Client: The target is a DNA-binding response regulator of the OmpR family from Novosphingobium, possibly just one domain of it.

Target sequence: MNILMLEDEPLILMDLEFAAEDLGCRAMCASSVDEAMEILDHETVDCAILDVTLKDGETCVPVAEALAQRGIPYLLHSGDLDRHDETVRGLGAELVAKPASASRVIARAVSFAQDKPGETAVPQ

Starting minibinder: SREERIRYLESRIPMLDEAIRVYERLIPESPRSPADPEEREELRSFYRLALSLRERARDRRARAEAQ

The predicted pose of the binder on its target:
Amino acid sequence: MNILMLEDEPLILMDLEFAAEDLGCRAMCASSVDEAMEILDHETVDCAILDVTLKDGETCVPVAEALAQRGIPYLLHSGDLDRHDETVRGLGAELVAKPASASRVIARAVSFAQDKPGETAVPQ
Amino acid sequence: SREERIRYLESRIPMLDEAIRVYERLIPESPRSPADPEEREELRSFYRLALSLRERARDRRARAEAQ
Repeated sequence: MNILMLEDEPLILMDLEFAAEDLGCRAMCASSVDEAMEILDHETVDCAILDVTLKDGETCVPVAEALAQRGIPYLLHSGDLDRHDETVRGLGAELVAKPASASRVIARAVSFAQDKPGETAVPQ
Repeated sequence: SREERIRYLESRIPMLDEAIRVYERLIPESPRSPADPEEREELRSFYRLALSLRERARDRRARAEAQ
């Protein structure tokens, strides 16, 4: 299972990376939209975890749109839900609020890829 | 590669050491102003995370070197 992780906070990204590896997944880490798009262009991605807001006001929207176009499931990982509520709603993906257990976030993303490859997760 | 993995971990451990030093200065120092309890708990959460990550990074580096 190859997991793309877009997060610009180094501690959180490393926590997700280590949690993914502990669950037997290959972690593909990006700290910017450009890095995430480079991974999508050159690697197989089974699911993704996207921080909504990145440095300098950059958002995950271009990466989320590319994932959706390719049918790759993803979830959103956000620490400022009120500020970005409109962006989150526009994407239509599951949101996990920070702080959250990295193992739980990884397991949730993996479950989306296993249930229906190429489809955004459906709430139960 | 193994060498790239070791180099990555070697670059991360000093960053974690520095973050831990910063957190250790900030956590006990809340002398005057009302501190936002949520900000203080977030700071403690990041401190605990940094300690955990440093231990995990050192362990991963040791395993990669020993293979």

How does the binder sit?

Consultant: Its two helices lie against a mostly helical patch of the target, where the nonpolar Leu11, Met14 and Phe18 are flanked by acidic residues. The binder's Leu53 reaches across this patch, with Leu9, Leu16, Phe46 and Leu49 packing around it. Its Arg5, Arg56 and Arg60 form salt bridges with the target's acids. All structures and binding changes here are computed by a model, not measured.

Client: What happens on changing the binder's leucine 16 to serine?

Consultant: Leu16, in the first helix, rests on the target's Met14. The variant ranks far lower, and the model cannot place it with confidence. Serine is small and polar, so it probably leaves the greasy methionine without a partner.

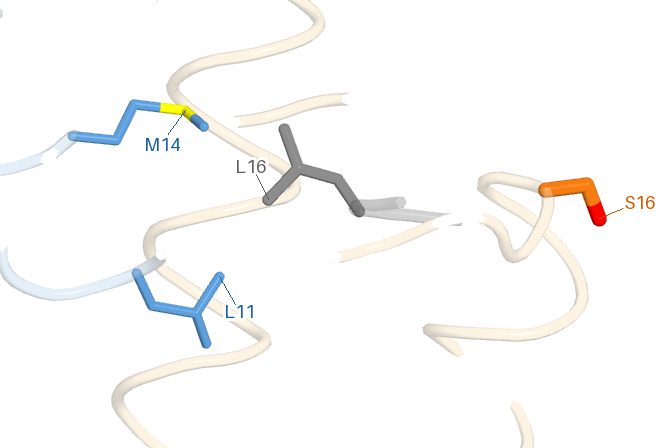
Leucine 16 to serine, overlaid on the earlier pose near Leu11 and Met14, with the old side chain gray, the new one orange and target residues blue. Each close-up shows one of several predicted models, with close polar atoms joined by dashes; the description keeps to bonds found in a majority of the models.

Client: What about leucine 16 to phenylalanine, phenylalanine 46 to tyrosine and arginine 60 to serine together?

Consultant: Besides Leu16's contact with Met14, this involves the second helix, where Phe46 covers the target's Glu9, Leu11 and Ile12. Arg60 lies against the target's Phe18, hydrogen bonds to its backbone and pairs with Glu21 and Asp22. Predicted affinity falls sharply. Phe16 reaches Leu11 and Met14, but Tyr46 keeps only Leu11, and Ser60 merely grazes Phe18. The binder's Arg56 also switches from the target's Asp15 to Asp22. Losing Arg60's salt bridges is a plausible cause, though no single substitution can be blamed.

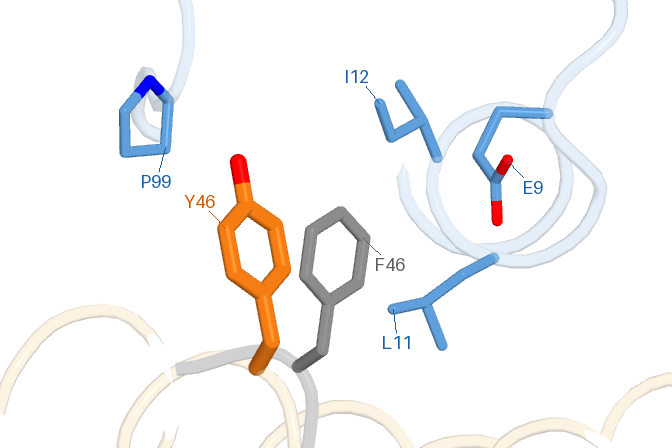
Phenylalanine 46 to tyrosine, with the target's Glu9, Leu11, Ile12 and Pro99.

Client: How does leucine 49 to isoleucine do?

Consultant: Leu49, in the second helix, sits against the target's Leu11 and Asp15. This variant comes out behind in the prediction. Ile49 keeps Asp15 but loses Leu11, and the binder's Phe46 slips off Glu9. Isoleucine branches closer to the backbone, so it probably fills this space less well.

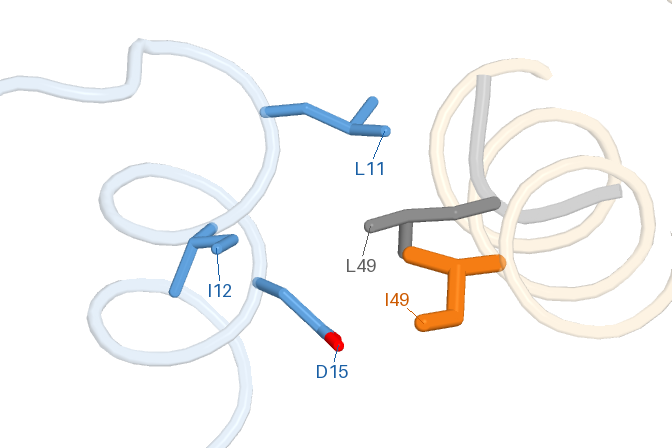
Leucine 49 to isoleucine, with the target's Leu11, Ile12 and Asp15.

Client: And leucine 9 to arginine?

Consultant: Leu9 leans from the first helix onto the target's Phe18. Predicted affinity is lower with arginine, which leaves the ring and only brushes the target's Glu21. A nonpolar contact seems to be traded away without a salt bridge in return.

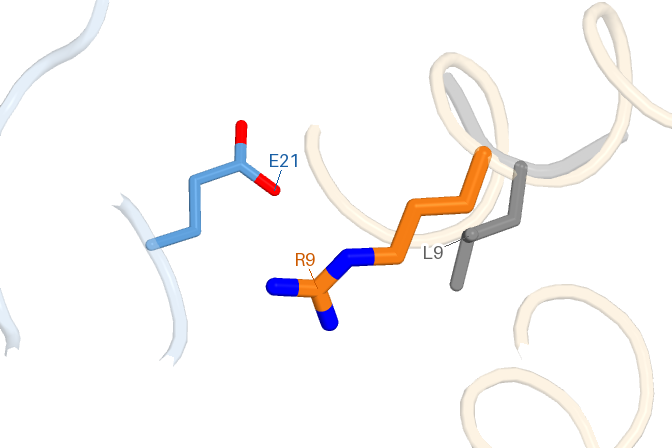
Leucine 9 to arginine near the target's Glu21, with the old binder overlaid on the new pose.

Client: What does arginine 56 to methionine do?

Consultant: Arg56, in the second helix, pairs with the target's Asp15 and lies against Phe18. The substitution is predicted to be harmful. Methionine still touches the ring but cannot form the salt bridge, which suggests the charge is useful here.

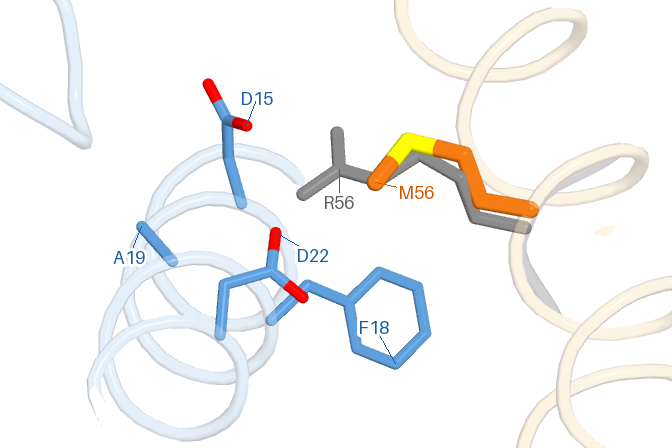
Arginine 56 to methionine, with the target's Asp15, Phe18, Ala19 and Asp22.

Client: What about phenylalanine 46 to histidine?

Consultant: Phe46 is the ring covering the target's Glu9, Leu11 and Ile12. The variant ranks about level with the baseline, which is still the starting design. His46 hardly reaches Leu11, while the binder's Ala50 now touches it. Phe46's broad contact may be worth less than it looks.

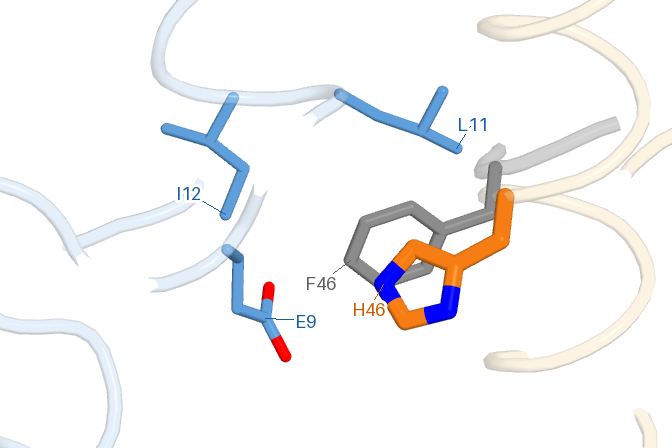
Phenylalanine 46 to histidine, with the target's Glu9, Leu11 and Ile12.

Client: How about tyrosine 8 to lysine?

Consultant: Tyr8, in the first helix, rests on the target's Glu17 and hydrogen bonds to it. Predicted affinity rises, and this variant becomes the baseline. Lys8 forms a salt bridge with Glu17, and the binder's Arg12 gains one too. A positive charge probably suits this acidic edge better than a neutral ring.

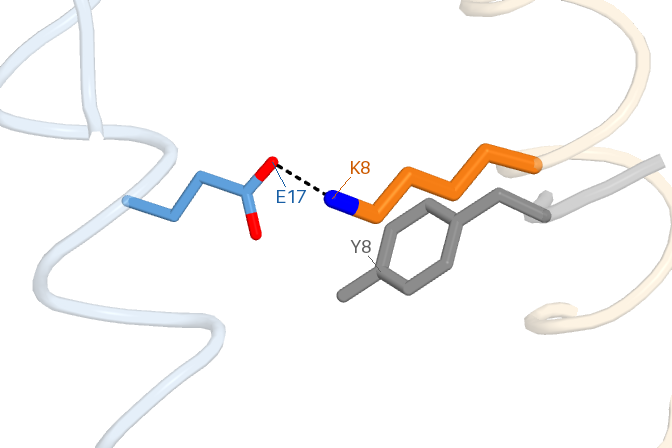
Tyrosine 8 to lysine, with the target's Glu17.

Client: And leucine 43 to alanine?

Consultant: Leu43, in the second helix, has no steady contact with the target. The variant ranks higher, so Ala43 joins Lys8 in the baseline. Alanine makes no lasting contact either, and the binder's Tyr23 loses touch with the target's Leu11. The contacts do not explain the gain.

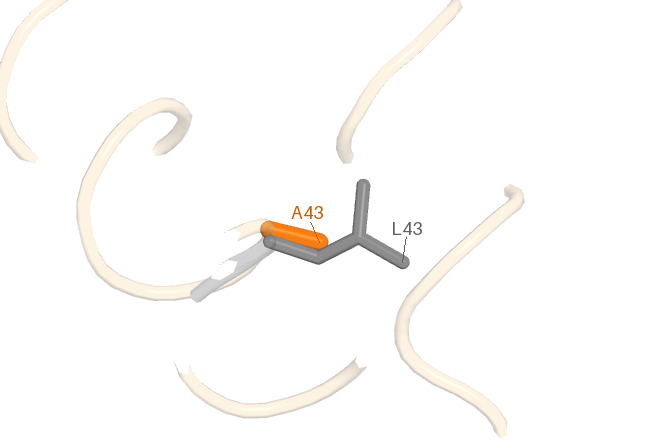
Leucine 43 to alanine, with no target residue close enough to draw.

Client: What happens with arginine 40 to phenylalanine?

Consultant: Arg40 is another second-helix residue without a regular partner on the target. Predicted affinity falls. Phe40 finds no partner either, and the binder's Leu49 adds a contact with the target's Ile12, which hardly accounts for a loss. Removing a positive charge might matter against so acidic a target, but that is a guess.

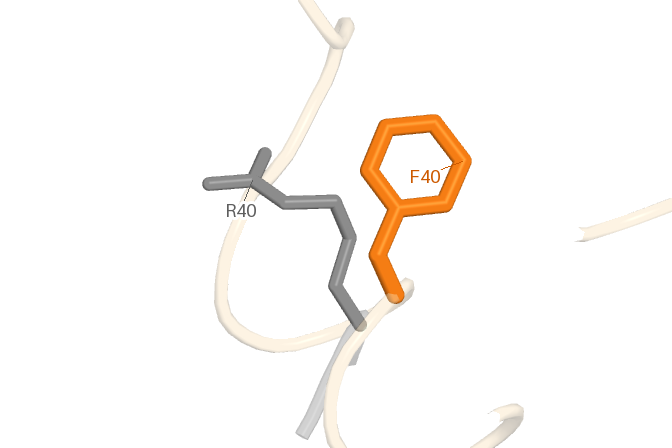
Arginine 40 to phenylalanine, with no target residue near enough to show.

Client: What about methionine 15 to phenylalanine?

Consultant: The binder's Met15, in the first helix, does not consistently touch the target. Predicted affinity is essentially unchanged, so the baseline keeps methionine. Phe15 does settle on the target's Pro10, Leu11 and Met14, and the binder's Tyr23 and Ala50 both reach Leu11. More contact does not automatically improve the prediction.

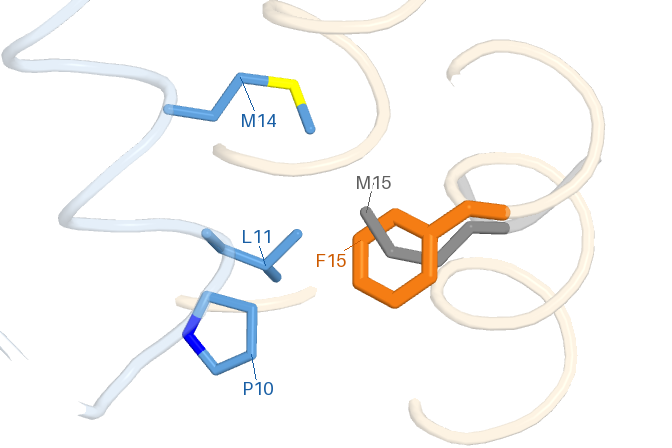
Methionine 15 to phenylalanine, with the target's Pro10, Leu11 and Met14.

Client: Suppose methionine 15 to phenylalanine comes with serine 45 to tyrosine and arginine 60 to lysine?

Consultant: Like Met15, Ser45 in the second helix has no steady target contact, whereas Arg60 engages the target's Phe18, Glu21 and Asp22. The combination comes out ahead in the prediction, and all three substitutions enter the baseline. Phe15 again covers Pro10, Leu11 and Met14, while Tyr45 reaches Pro99 in a target loop. Lys60 gives up the backbone hydrogen bond but keeps the ring contact and salt bridges. Since Phe15 alone makes little difference, the gain probably needs Tyr45, Lys60 or both, perhaps acting together with it.

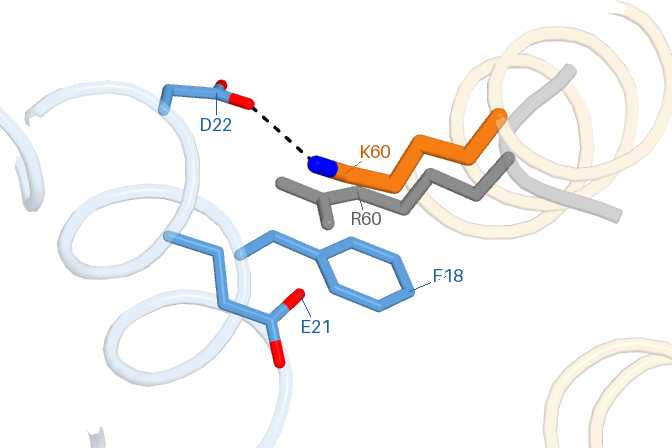
Arginine 60 to lysine, with the target's Phe18, Glu21 and Asp22.

Client: And phenylalanine 15 to leucine, alanine 50 to arginine and lysine 60 to tyrosine together?

Consultant: Phe15 and Lys60 make the contacts just described, and Ala50, in the second helix, sits against the target's Leu11. This variant ranks far lower, with no reliable binding arrangement to inspect. A long, charged arginine could crowd Leu11, and tyrosine cannot form salt bridges with the target's acids, but the three effects cannot be separated.

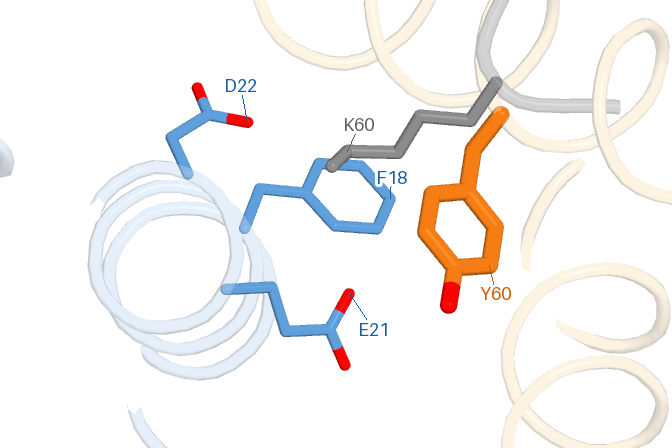
Lysine 60 to tyrosine, with the target's Phe18, Glu21 and Asp22.

Client: How does leucine 49 to isoleucine fare on this baseline?

Consultant: Leu49 still lies against the target's Leu11 and Asp15. Predicted affinity falls steeply, further than with the same substitution in the starting design. Ile49 only skims both residues. Side-chain shape again seems to matter, since isoleucine is just as nonpolar as leucine.

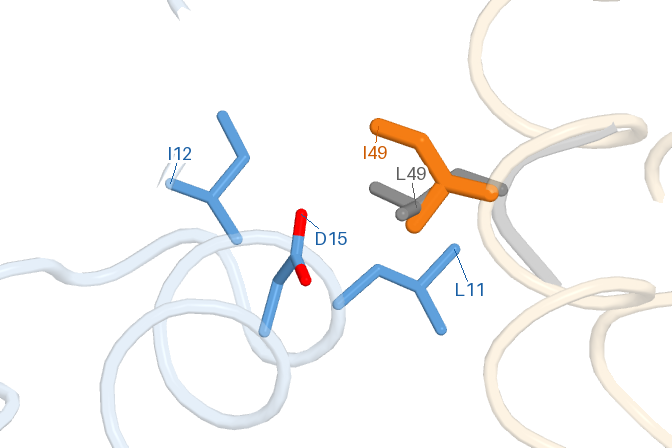
Leucine 49 to isoleucine, beside the target's Leu11, Ile12 and Asp15.

Client: What about glutamate 65 to isoleucine?

Consultant: Glu65 is near the end of the second helix and has no lasting target contact. The substitution is predicted to be harmless but brings no gain, so it is not kept. Ile65 also stays off the target, which probably explains the indifference.

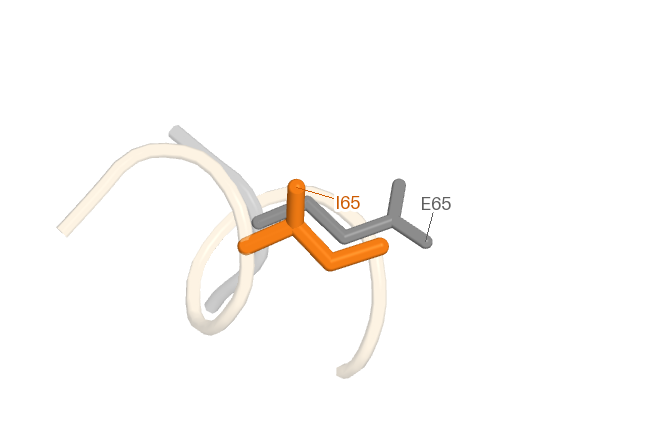
Glutamate 65 to isoleucine, with no target residue within drawing range.

Client: And leucine 49 to glutamate?

Consultant: This replaces the leucine resting on the target's Leu11 and Asp15. The variant comes out far behind in the prediction. Glu49 puts a negative charge beside Asp15 and no longer covers Leu11, and the binder's Ala19 loses Leu11 too. Charge repulsion probably compounds the lost packing.

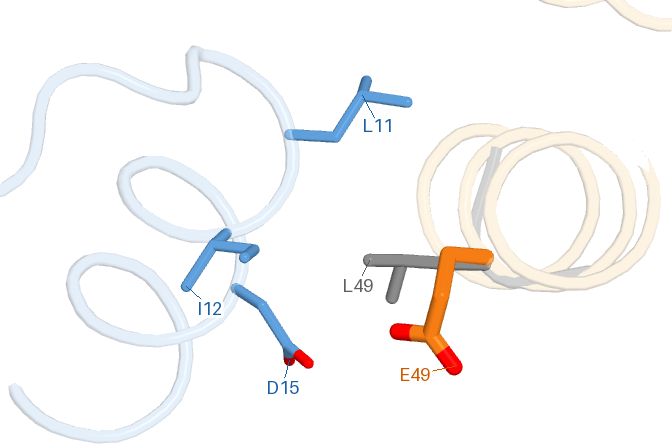
Leucine 49 to glutamate, with the target's Leu11, Ile12 and Asp15.

Client: What of leucine 49 to arginine?

Consultant: The same contacts with the target's Leu11 and Asp15 are at stake. Predicted affinity is much lower. Arg49 does form a salt bridge with Asp15, yet neither it nor the binder's Ala19 rests on Leu11. Isoleucine, glutamate and arginine all weaken or lose the Leu11 contact, making that the likeliest common cause.

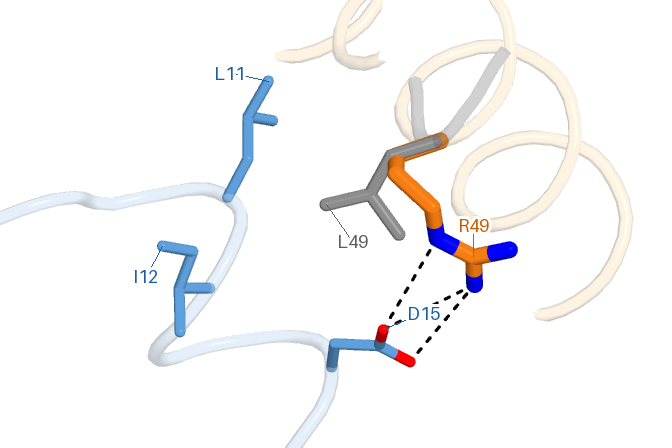
Leucine 49 to arginine, with the target's Leu11, Ile12 and Asp15.

Client: How does arginine 12 to aspartate do?

Consultant: The binder's Arg12, in the first helix, lies on the target's Met14 and Phe18 and pairs with Glu17. The ranking barely moves, and the baseline stays. Asp12 keeps Met14 but brings a like charge close to Glu17. The contacts do not explain this tolerance, though Lys8 may be partner enough for Glu17.

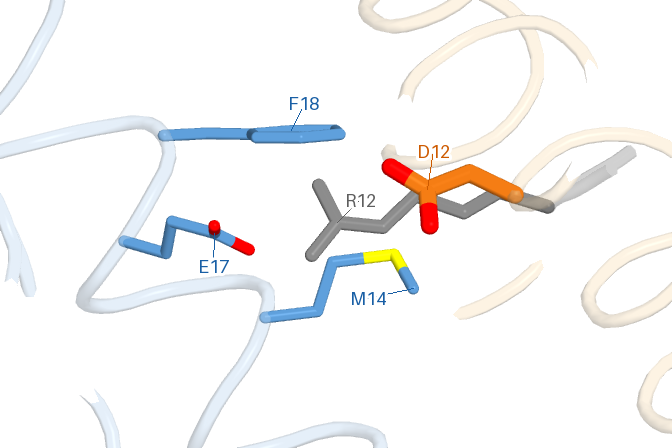
Arginine 12 to aspartate, with the target's Met14, Glu17 and Phe18.

Client: And glutamate 18 to glutamine?

Consultant: The binder's Glu18, in the first helix, has no steady partner on the target. Predicted affinity stays about the same, so glutamate remains. Gln18 has no partner either, and the charge here appears to matter little.

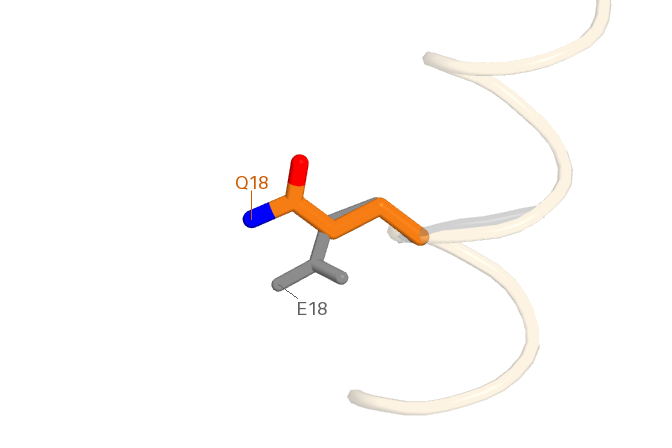
Glutamate 18 to glutamine, with no target residue close enough to appear.

Client: Which design is best overall?

Consultant: The baseline carrying tyrosine 8 to lysine, methionine 15 to phenylalanine, leucine 43 to alanine, serine 45 to tyrosine and arginine 60 to lysine. It ranks far higher than the starting design, and the model is confident in its interface.

Final sequence: SREERIRKLESRIPFLDEAIRVYERLIPESPRSPADPEEREEARYFYRLALSLRERARDKRARAEAQ

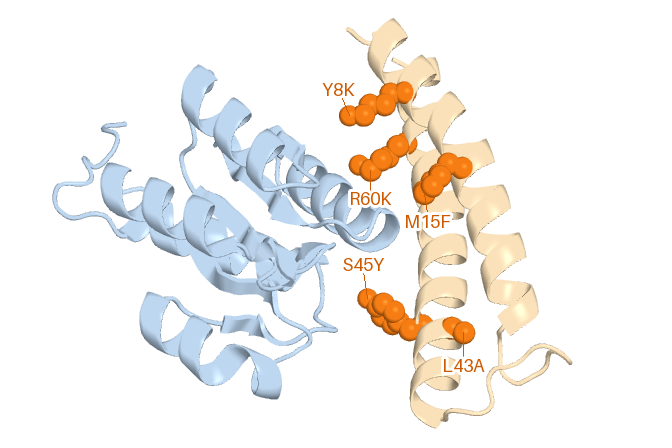
The whole final complex, with the target pale blue, the binder pale orange and side chains that differ from the start as orange spheres.

Client: So what does this target want from a binder?

Consultant: The predictions favor nonpolar cover over the target's Leu11, Met14 and Phe18. On the binder, that means leucine at 9 against Phe18, at 16 against Met14 and, most clearly, at 49 against Leu11. Leu53 spans the patch, though no variant tests it.

Around that core, they favor positive side chains facing the target's acids: Lys8 at Glu17, Arg56 at Asp15, and lysine or arginine at 60 for Glu21 and Asp22. Phe15, Tyr45 and Lys60 are supported as a set, and Ala43 is favored for unclear reasons. Binder positions 12, 18, 46 and 65 each tolerate the single substitution tried.

The predictions argue against a small polar residue at 16, arginine at 9, isoleucine or either charge at 49, methionine at 56 and phenylalanine at 40. They favor salt bridges that add to the nonpolar packing, and disfavor those that come at its expense.